The nanobody covers a patch of 30S ribosomal protein S6e made up of an exposed strand, several short helical stretches and the end of the chain. This surface is rich in acidic side chains, with hydrophobic residues and glycines lying between them. All the structures and outcomes described here come from computation, not from measurement.

Target sequence: MADFTVAVADPEAGDTYQVEVEGQDANRFVGRELGDEVDGGAVGLDGFTLELTGGSDDAGRPLRADVRGTDLKSILLEGGTGFNPERDGQRKRVTVRGREVSDMVRQLNVRIAEYGDGDVDELLGAE

Starting nanobody sequence: QVQLVESGGGLVQAGGSLRLSCAASGSISRRYQAGWYRQAPGKQRELVATILSSGTTNYADSVKGRFTISRDNAKNTVYLQMNSLKPEDTAVYYCRHMQVDGGTLRLYWGQGTQVTVSS

Structure prediction before any mutation:
């Protein structure tokens, strides 16, 4: 069964929340790709819409939007997630995961794309 | 951990009433948020009503004026009073709690209770 820690970014407030999802709520993410929208009810934000912006598996390997599928790939990076070059043109081979969410994923990053009714802090019971 | 047990479902004629209860046990946060959701055959689970730790309530448009959510914090129990029931209210009703456990927000679900409204 899929089980995710979802980091929910609220761009208007500048806050981020960590929500554990499993079961039917987690299944709303499986098969989605980076850039897709997901119903906010999956994280307790009924009436909101979320956008998948990133994620990683339990070994910390990131999902990359430019890699298809669910499997690991070794790719040559010039920068971005997982590699900060010390000089222009420097490249490093990095293992990443495809953009499609599967049960191999452990963390997802989302942002609120469309706001529903209510205050996000209050709806999520955040302190 | 939190366990939720729903009760109060059953068969009722259109226009009738039912009261659902959701009893929570385990490590209950004093600031839990709760709600009732329902799922009819072949449909996605949908929001019915929520009640925040502040007591603030919210309702789906389809049930406003007919359903009332309430909570008894001393008993860690959430109720859904359903009046003027319609056949389209037929569904499995689920209780959901949301609270912080170990620094992370977690959603807990009950097993569901069947509500059937006959025409």
């Amino acid at each position: 069964m899929a089980d995710f820690t979802v980091a929910v970014a609220d761009p208007e407030a500048g806050d981020t929340y960590q929500v554990e999802v499993e079961g039917q709520d987690a299944n709303r993410f499986v098969g989605r790709e980076l850039g897709d929208e997901v119903d906010g009810g999956a994280v307790g934000l009924d009436g909101f819409t979320l956008e998948l912006t990133g994620g990683s598996d339990d070994a910390g390997r990131p999902l990359r939007a430019d890699v298809r599928g669910t499997d690991l790939k070794s790719i040559l990076l010039e920068g971005g997630t997982g590699f900060n070059p010390e000089r222009d043109g420097q490249r490093k081979r990095v293992t990443v995961r495809g953009r499609e969410v599967s049960d191999m994923v452990r963390q997802l990053n989302v942002r609120i794309a469309e706001y529903g009714d209510g205050d996000v802090d209050e709806l999520l019971g955040a302190e | 951990q939190v366990q939720l047990v729903e009760s109060g479902g059953g068969l009722v004629q259109a226009g009738g009433s039912l009261r659902l209860s959701c009893a929570a046990s385990g490590s209950i946060s004093r600031r839990y948020q709760a709600g009732w959701y329902r799922q009819a055959p072949g449909k996605q689970r949908e929001l019915v009503a929520t009640i925040l730790s502040s007591g603030t309530t919210n309702y789906a448009d389809s049930v406003k004026g007919r359903f009332t959510i309430s909570r008894d914090n001393a008993k860690n129990t959430v109720y859904l009073q359903m009046n003027s029931l319609k056949p389209e209210d037929t569904a499995v009703y689920y209780c959901r709690h949301m609270q912080v456990d170990g620094g992370t927000l977690r959603l807990y679900w009950g097993q569901g209770t069947q509500v059937t409204v006959s025409s």

Residues are numbered sequentially along each chain, without an antibody numbering scheme. Each design makes one substitution in the parent, the best binder so far.

## Design 1: position 52

What happens with L to F at position 52, where the CDR2 leucine rests against target E122?

Result: The design scores far below the parent. It has no reliable predicted pose, so contacts cannot explain the drop, though the ring may be too bulky here.

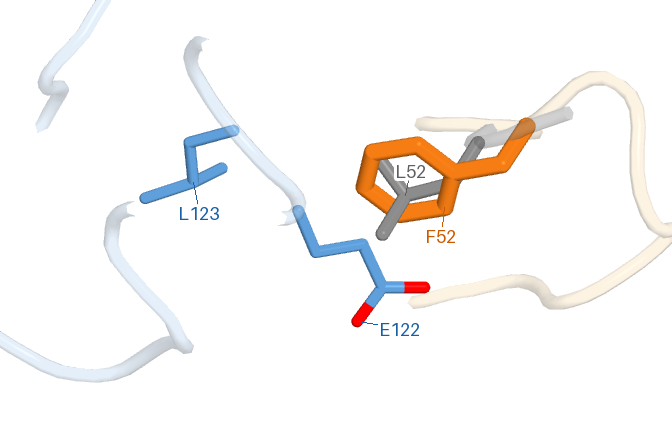
L to F at position 52 near target E122 and L123, with the old side chain gray, the new one orange and target residues blue. Here and below, any dashes link polar atoms that lie close in one sampled model; some don't hold up in repeat predictions, and the text doesn't count them.

## Design 2: position 107

In CDR3, L107 only grazes target V19, E20, D25, A42, V43 and G44. What does L to M at position 107 do?

Result: It comes out ahead in the prediction and becomes the parent. The methionine settles against target V43. Its longer, flexible side chain probably reaches a hydrophobic spot that branched leucine only skims.

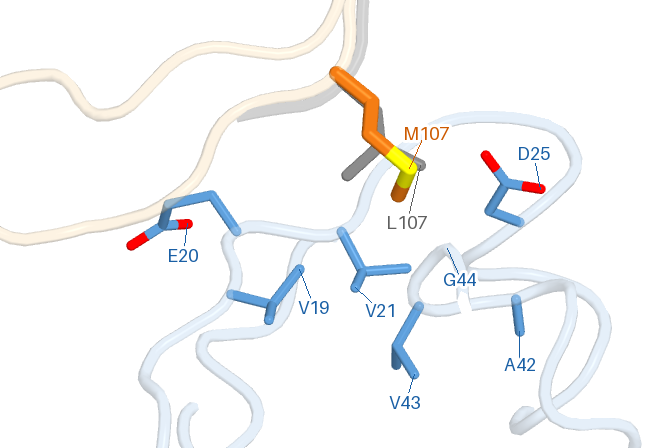
L to M at position 107, with target V19, D25, V43 and their neighbours.

## Design 3: position 52

With M107 in the binder, how does L to F at position 52 fare? The leucine still lies against target E122.

Result: It scores below the parent. The ring contacts target E122 and L123, binder Q33 shifts its hydrogen bond from the backbone of E122 to that of L123, and binder R96 loses its salt bridge to target D46. Making room for the ring seems to disturb the wider interface.

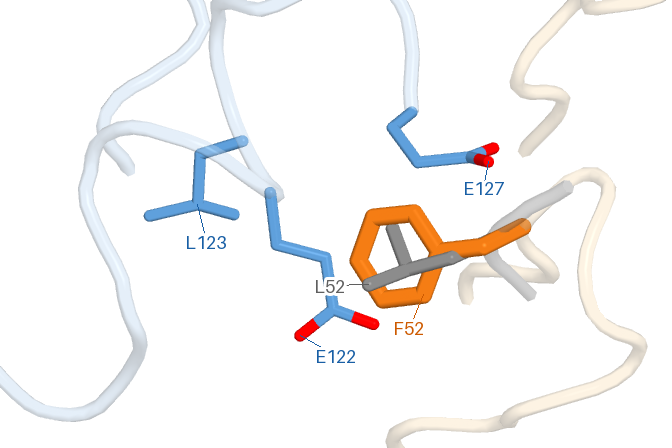
L to F at position 52, with target E122, L123 and E127.

## Design 4: position 33

Q33 in CDR1 hydrogen bonds to the backbone of target E122. What follows from Q to F at position 33?

Result: The design comes out far behind in the prediction. The phenylalanine leans on target L123. Binder R96 leaves target D46 for D25 and the backbone of G41, while binder R45 gains a hydrogen bond to target Q24. The exposed target backbone probably needs a polar partner, which phenylalanine cannot be.

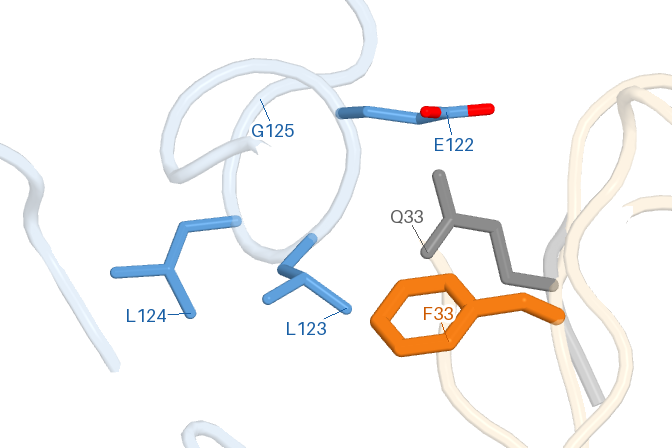
Q to F at position 33, with target E122 through G125.

## Design 5: position 107

What about M to T at position 107, replacing the CDR3 methionine that touches target V43?

Result: This scores far below the parent, and no dependable pose emerges. Threonine is shorter and more polar than either leucine or methionine, so it probably leaves the hydrophobic spot uncovered.

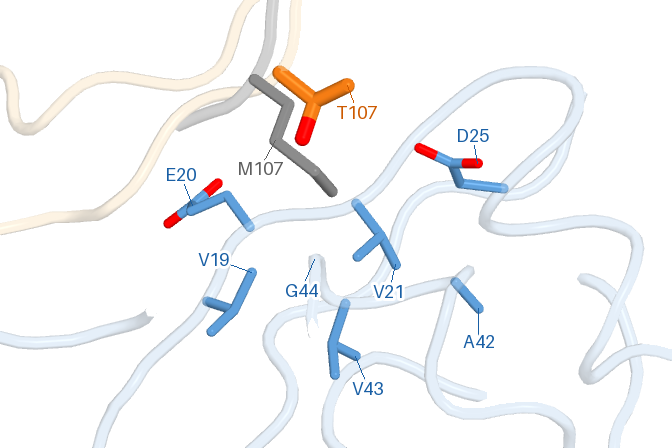
M to T at position 107, with target V19, D25, V43 and their neighbours.

## Design 6: position 52

Binder L52 sits against the acidic target residue E122. What is the effect of L to K at position 52?

Result: It falls far behind in the prediction, with no trustworthy placement on the target. Leucine likely uses the carbon portion of the glutamate as a packing surface, so an opposite charge need not suit this site.

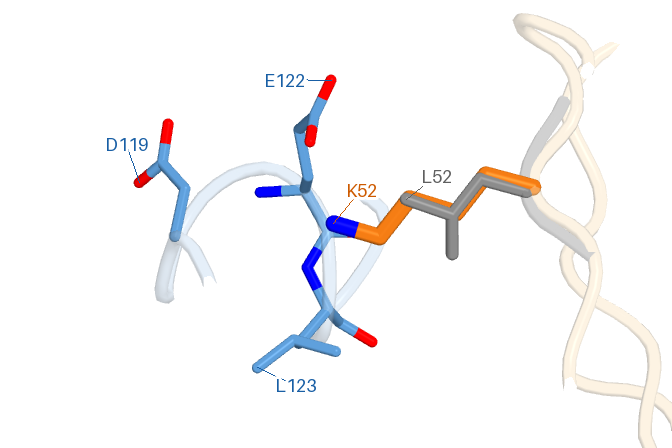
L to K at position 52, laid onto the parent's pose, with target D119, E122 and L123.

## Design 7: position 96

R96 in CDR3 forms a salt bridge with target D46. How does R to Y at position 96 compare?

Result: The design scores far below the parent, and its pose is uncertain. Tyrosine puts a rigid, neutral ring in place of a flexible, positive side chain, and either difference could matter on this acidic surface.

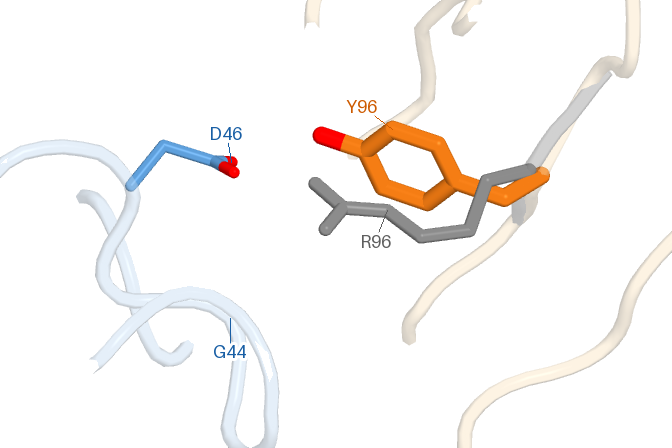
R to Y at position 96, laid onto the parent's pose, with target G44 and D46.

## Design 8: position 100

What comes of V to T at position 100, where the CDR3 valine just brushes target L124 and G125?

Result: It scores above the parent and takes its place, carrying M107 and T100 forward. The threonine hydrogen bonds to the backbone of target G125 and touches E127. Binder R31 gains a hydrogen bond to the backbone of target A126, while binder R96 gives up its salt bridge to target D46. Threonine keeps valine's shape but adds a hydroxyl, which likely suits the exposed backbone of the target's tail.

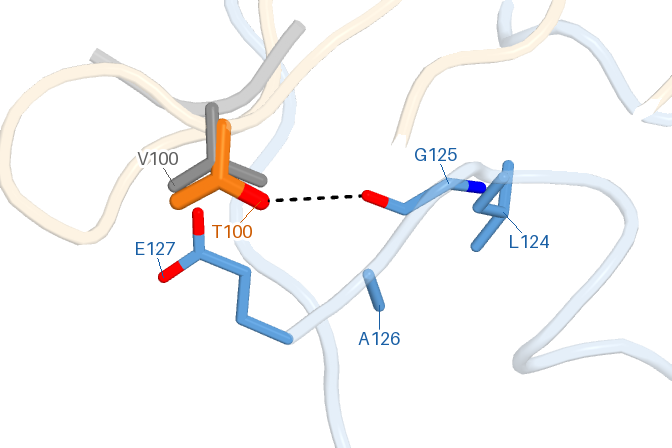
V to T at position 100, with target L124 through E127.

## Design 9: position 54

S54 in CDR2 hydrogen bonds to target E122. What does S to M at position 54 bring?

Result: The design comes out behind in the prediction. Methionine finds no lasting contact. Binder T56 picks up a hydrogen bond to target E122, but those from binder R31 to target A126 and binder Q39 to target Q24 disappear. A small polar residue seems better matched to the glutamate.

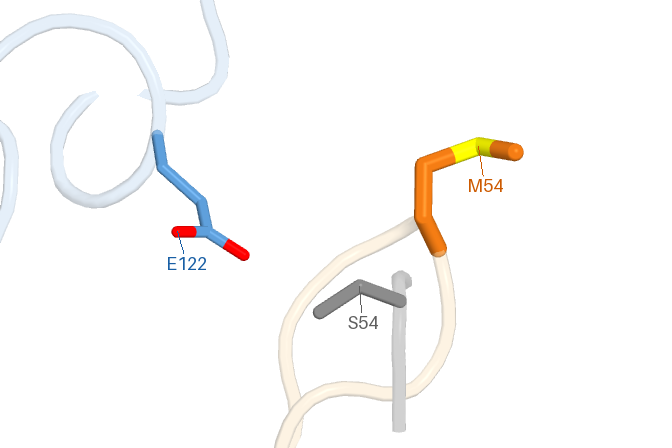
S to M at position 54, with target E122.

## Design 10: position 106

How does R to L at position 106 turn out, given that this CDR3 arginine lies along target E20?

Result: It scores below the parent. Leucine still touches target E20, while binder R31 gains contact with target E127 and loses its hydrogen bond to the A126 backbone. Since the local packing survives, the cost may lie in removing a positive charge beside a glutamate.

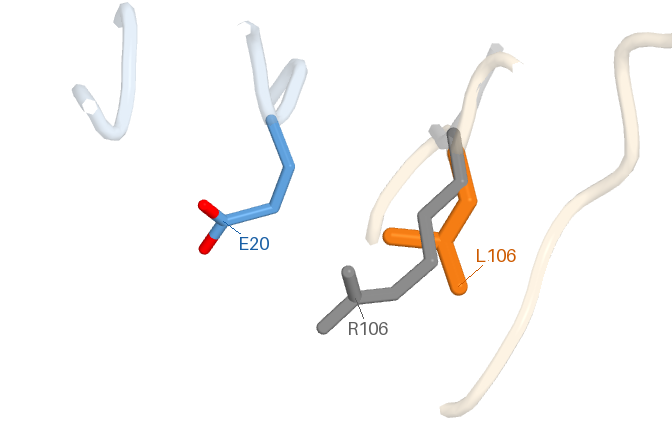
R to L at position 106, with target E20.

## Design 11: position 106

And R to G at position 106, replacing the same arginine next to target E20?

Result: This lands far behind in the prediction, without a well-defined pose. Glycine removes both charge and side-chain packing, and it may also loosen CDR3 where the loop pairs with the target strand.

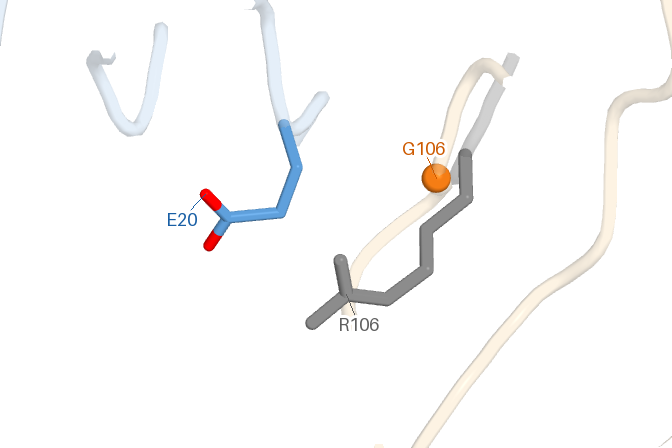
R to G at position 106, with target E20.

## Design 12: position 105

L105 in CDR3 nestles among target Y17, V19, L124 and A126, and its backbone hydrogen bonds to that of target Q18 and E20. What happens with L to I at position 105?

Result: The design comes out ahead in the prediction, so I105 joins M107 and T100 in the parent. Isoleucine keeps the same partners. Binder Q33 gains a hydrogen bond to the backbone of target G44, and the backbone of binder T100 bonds to that of target G125. Target D25 loses its contact with binder M107 and its hydrogen bond to binder W109. Isoleucine's branching close to the backbone favors strand conformations, which may steady the pairing.

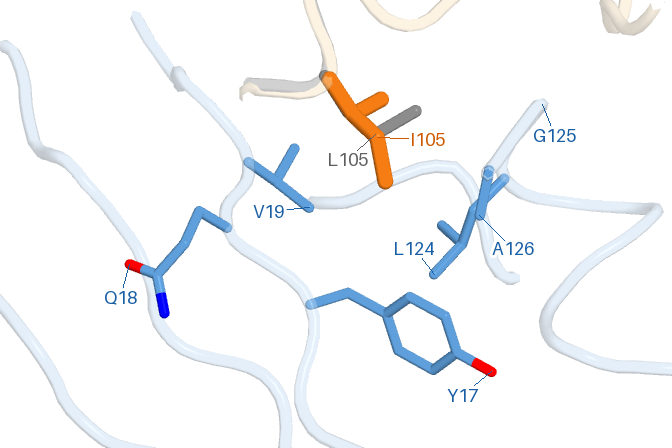
L to I at position 105, with target Y17 through V19 and L124 through A126.

## Design 13: position 96

Binder R96 now makes only glancing contact with target G41, G44 and D46. What does R to S at position 96 do?

Result: It scores far below the parent and yields no reliable pose. The arginine's sparse contacts do not explain this. Because tyrosine and serine both fare poorly, its positive charge may matter even without a steady salt bridge.

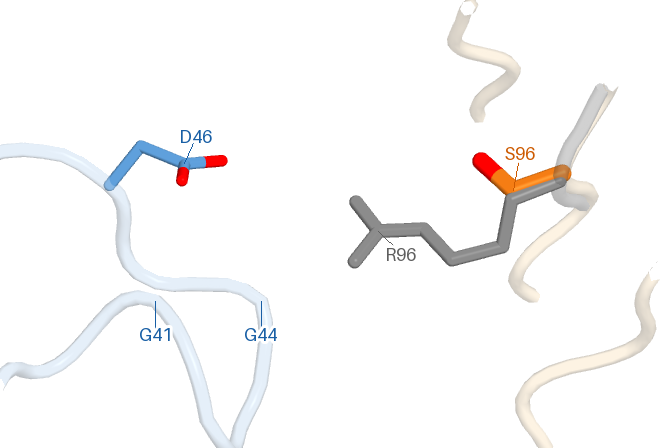
R to S at position 96, laid onto the parent's pose, with target G41, G44 and D46.

## Design 14: position 31

R31 in CDR1 forms a salt bridge with target D121 and a hydrogen bond to the backbone of target A126. How does R to I at position 31 fare?

Result: It comes out behind in the prediction. Isoleucine makes no consistent contact. Binder Y32 now meets target L123, L124 and G125, but binder M98 loses touch with target L124 and binder T100 loses its hydrogen bonds to target G125. Arginine's reach and charge probably help position the target's tail.

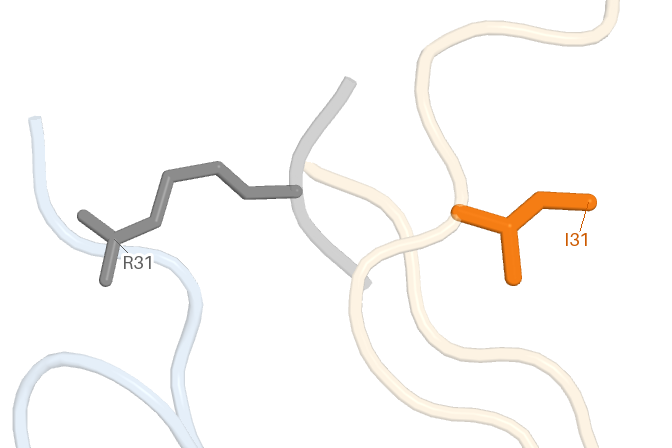
R to I at position 31, with the parent laid onto the new pose and no target residue near enough to draw.

## Design 15: position 52

What about L to I at position 52, where the binder's leucine now contacts target E122 and L123?

Result: It scores about level with the parent, which is kept. Isoleucine touches the same residues, binder R31 gains contact with target G125, and binder S54 loses its hydrogen bond to target E122. Set beside phenylalanine and lysine, this suggests a preference for a medium-sized aliphatic side chain.

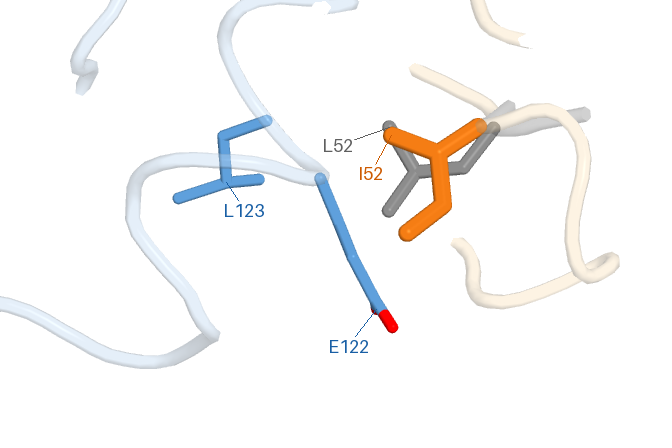
L to I at position 52, with target E122 and L123.

## The final design

The best overall is design 12, which scores far above the starting nanobody. It combines L to M at position 107, V to T at position 100 and L to I at position 105, and its interface is predicted with confidence.

Final sequence: QVQLVESGGGLVQAGGSLRLSCAASGSISRRYQAGWYRQAPGKQRELVATILSSGTTNYADSVKGRFTISRDNAKNTVYLQMNSLKPEDTAVYYCRHMQTDGGTIRMYWGQGTQVTVSS

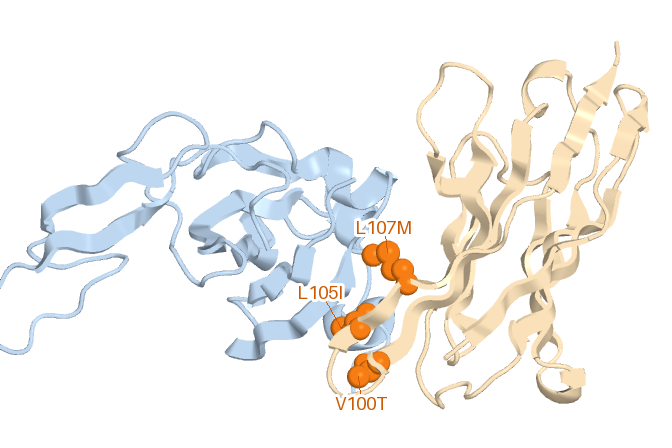
The final complex, with the target pale blue, the binder pale orange and the side chains that differ from the start as orange spheres.

## What does this target want from a binder?

The predictions favor a CDR3 that pairs its backbone with the target strand at Q18 and E20 and covers the hydrophobic surface nearby. Isoleucine suits binder position 105, among target Y17, V19, L124 and A126, and methionine at 107 reaches target V43. In CDR2, leucine or isoleucine at 52 fits against target E122 and L123.

Around that core, they favor polar partners: binder T100 and Q33 for exposed target backbone, and binder S54 for target E122. Arginine is preferred at binder positions 31, 96 and 106, plausibly because the target is so acidic. In the modelled complex, framework Y37 and L47 meet target D46, while framework Q39 and R45 engage the target helix at Q24 and D25, though no substitution tests these positions.

The predictions disfavor aromatic rings at binder positions 33, 52 and 96, lysine at 52, methionine at 54, a short polar residue at 107, and neutral replacements for the arginines at 31, 96 and 106, even where the arginine appears to touch very little.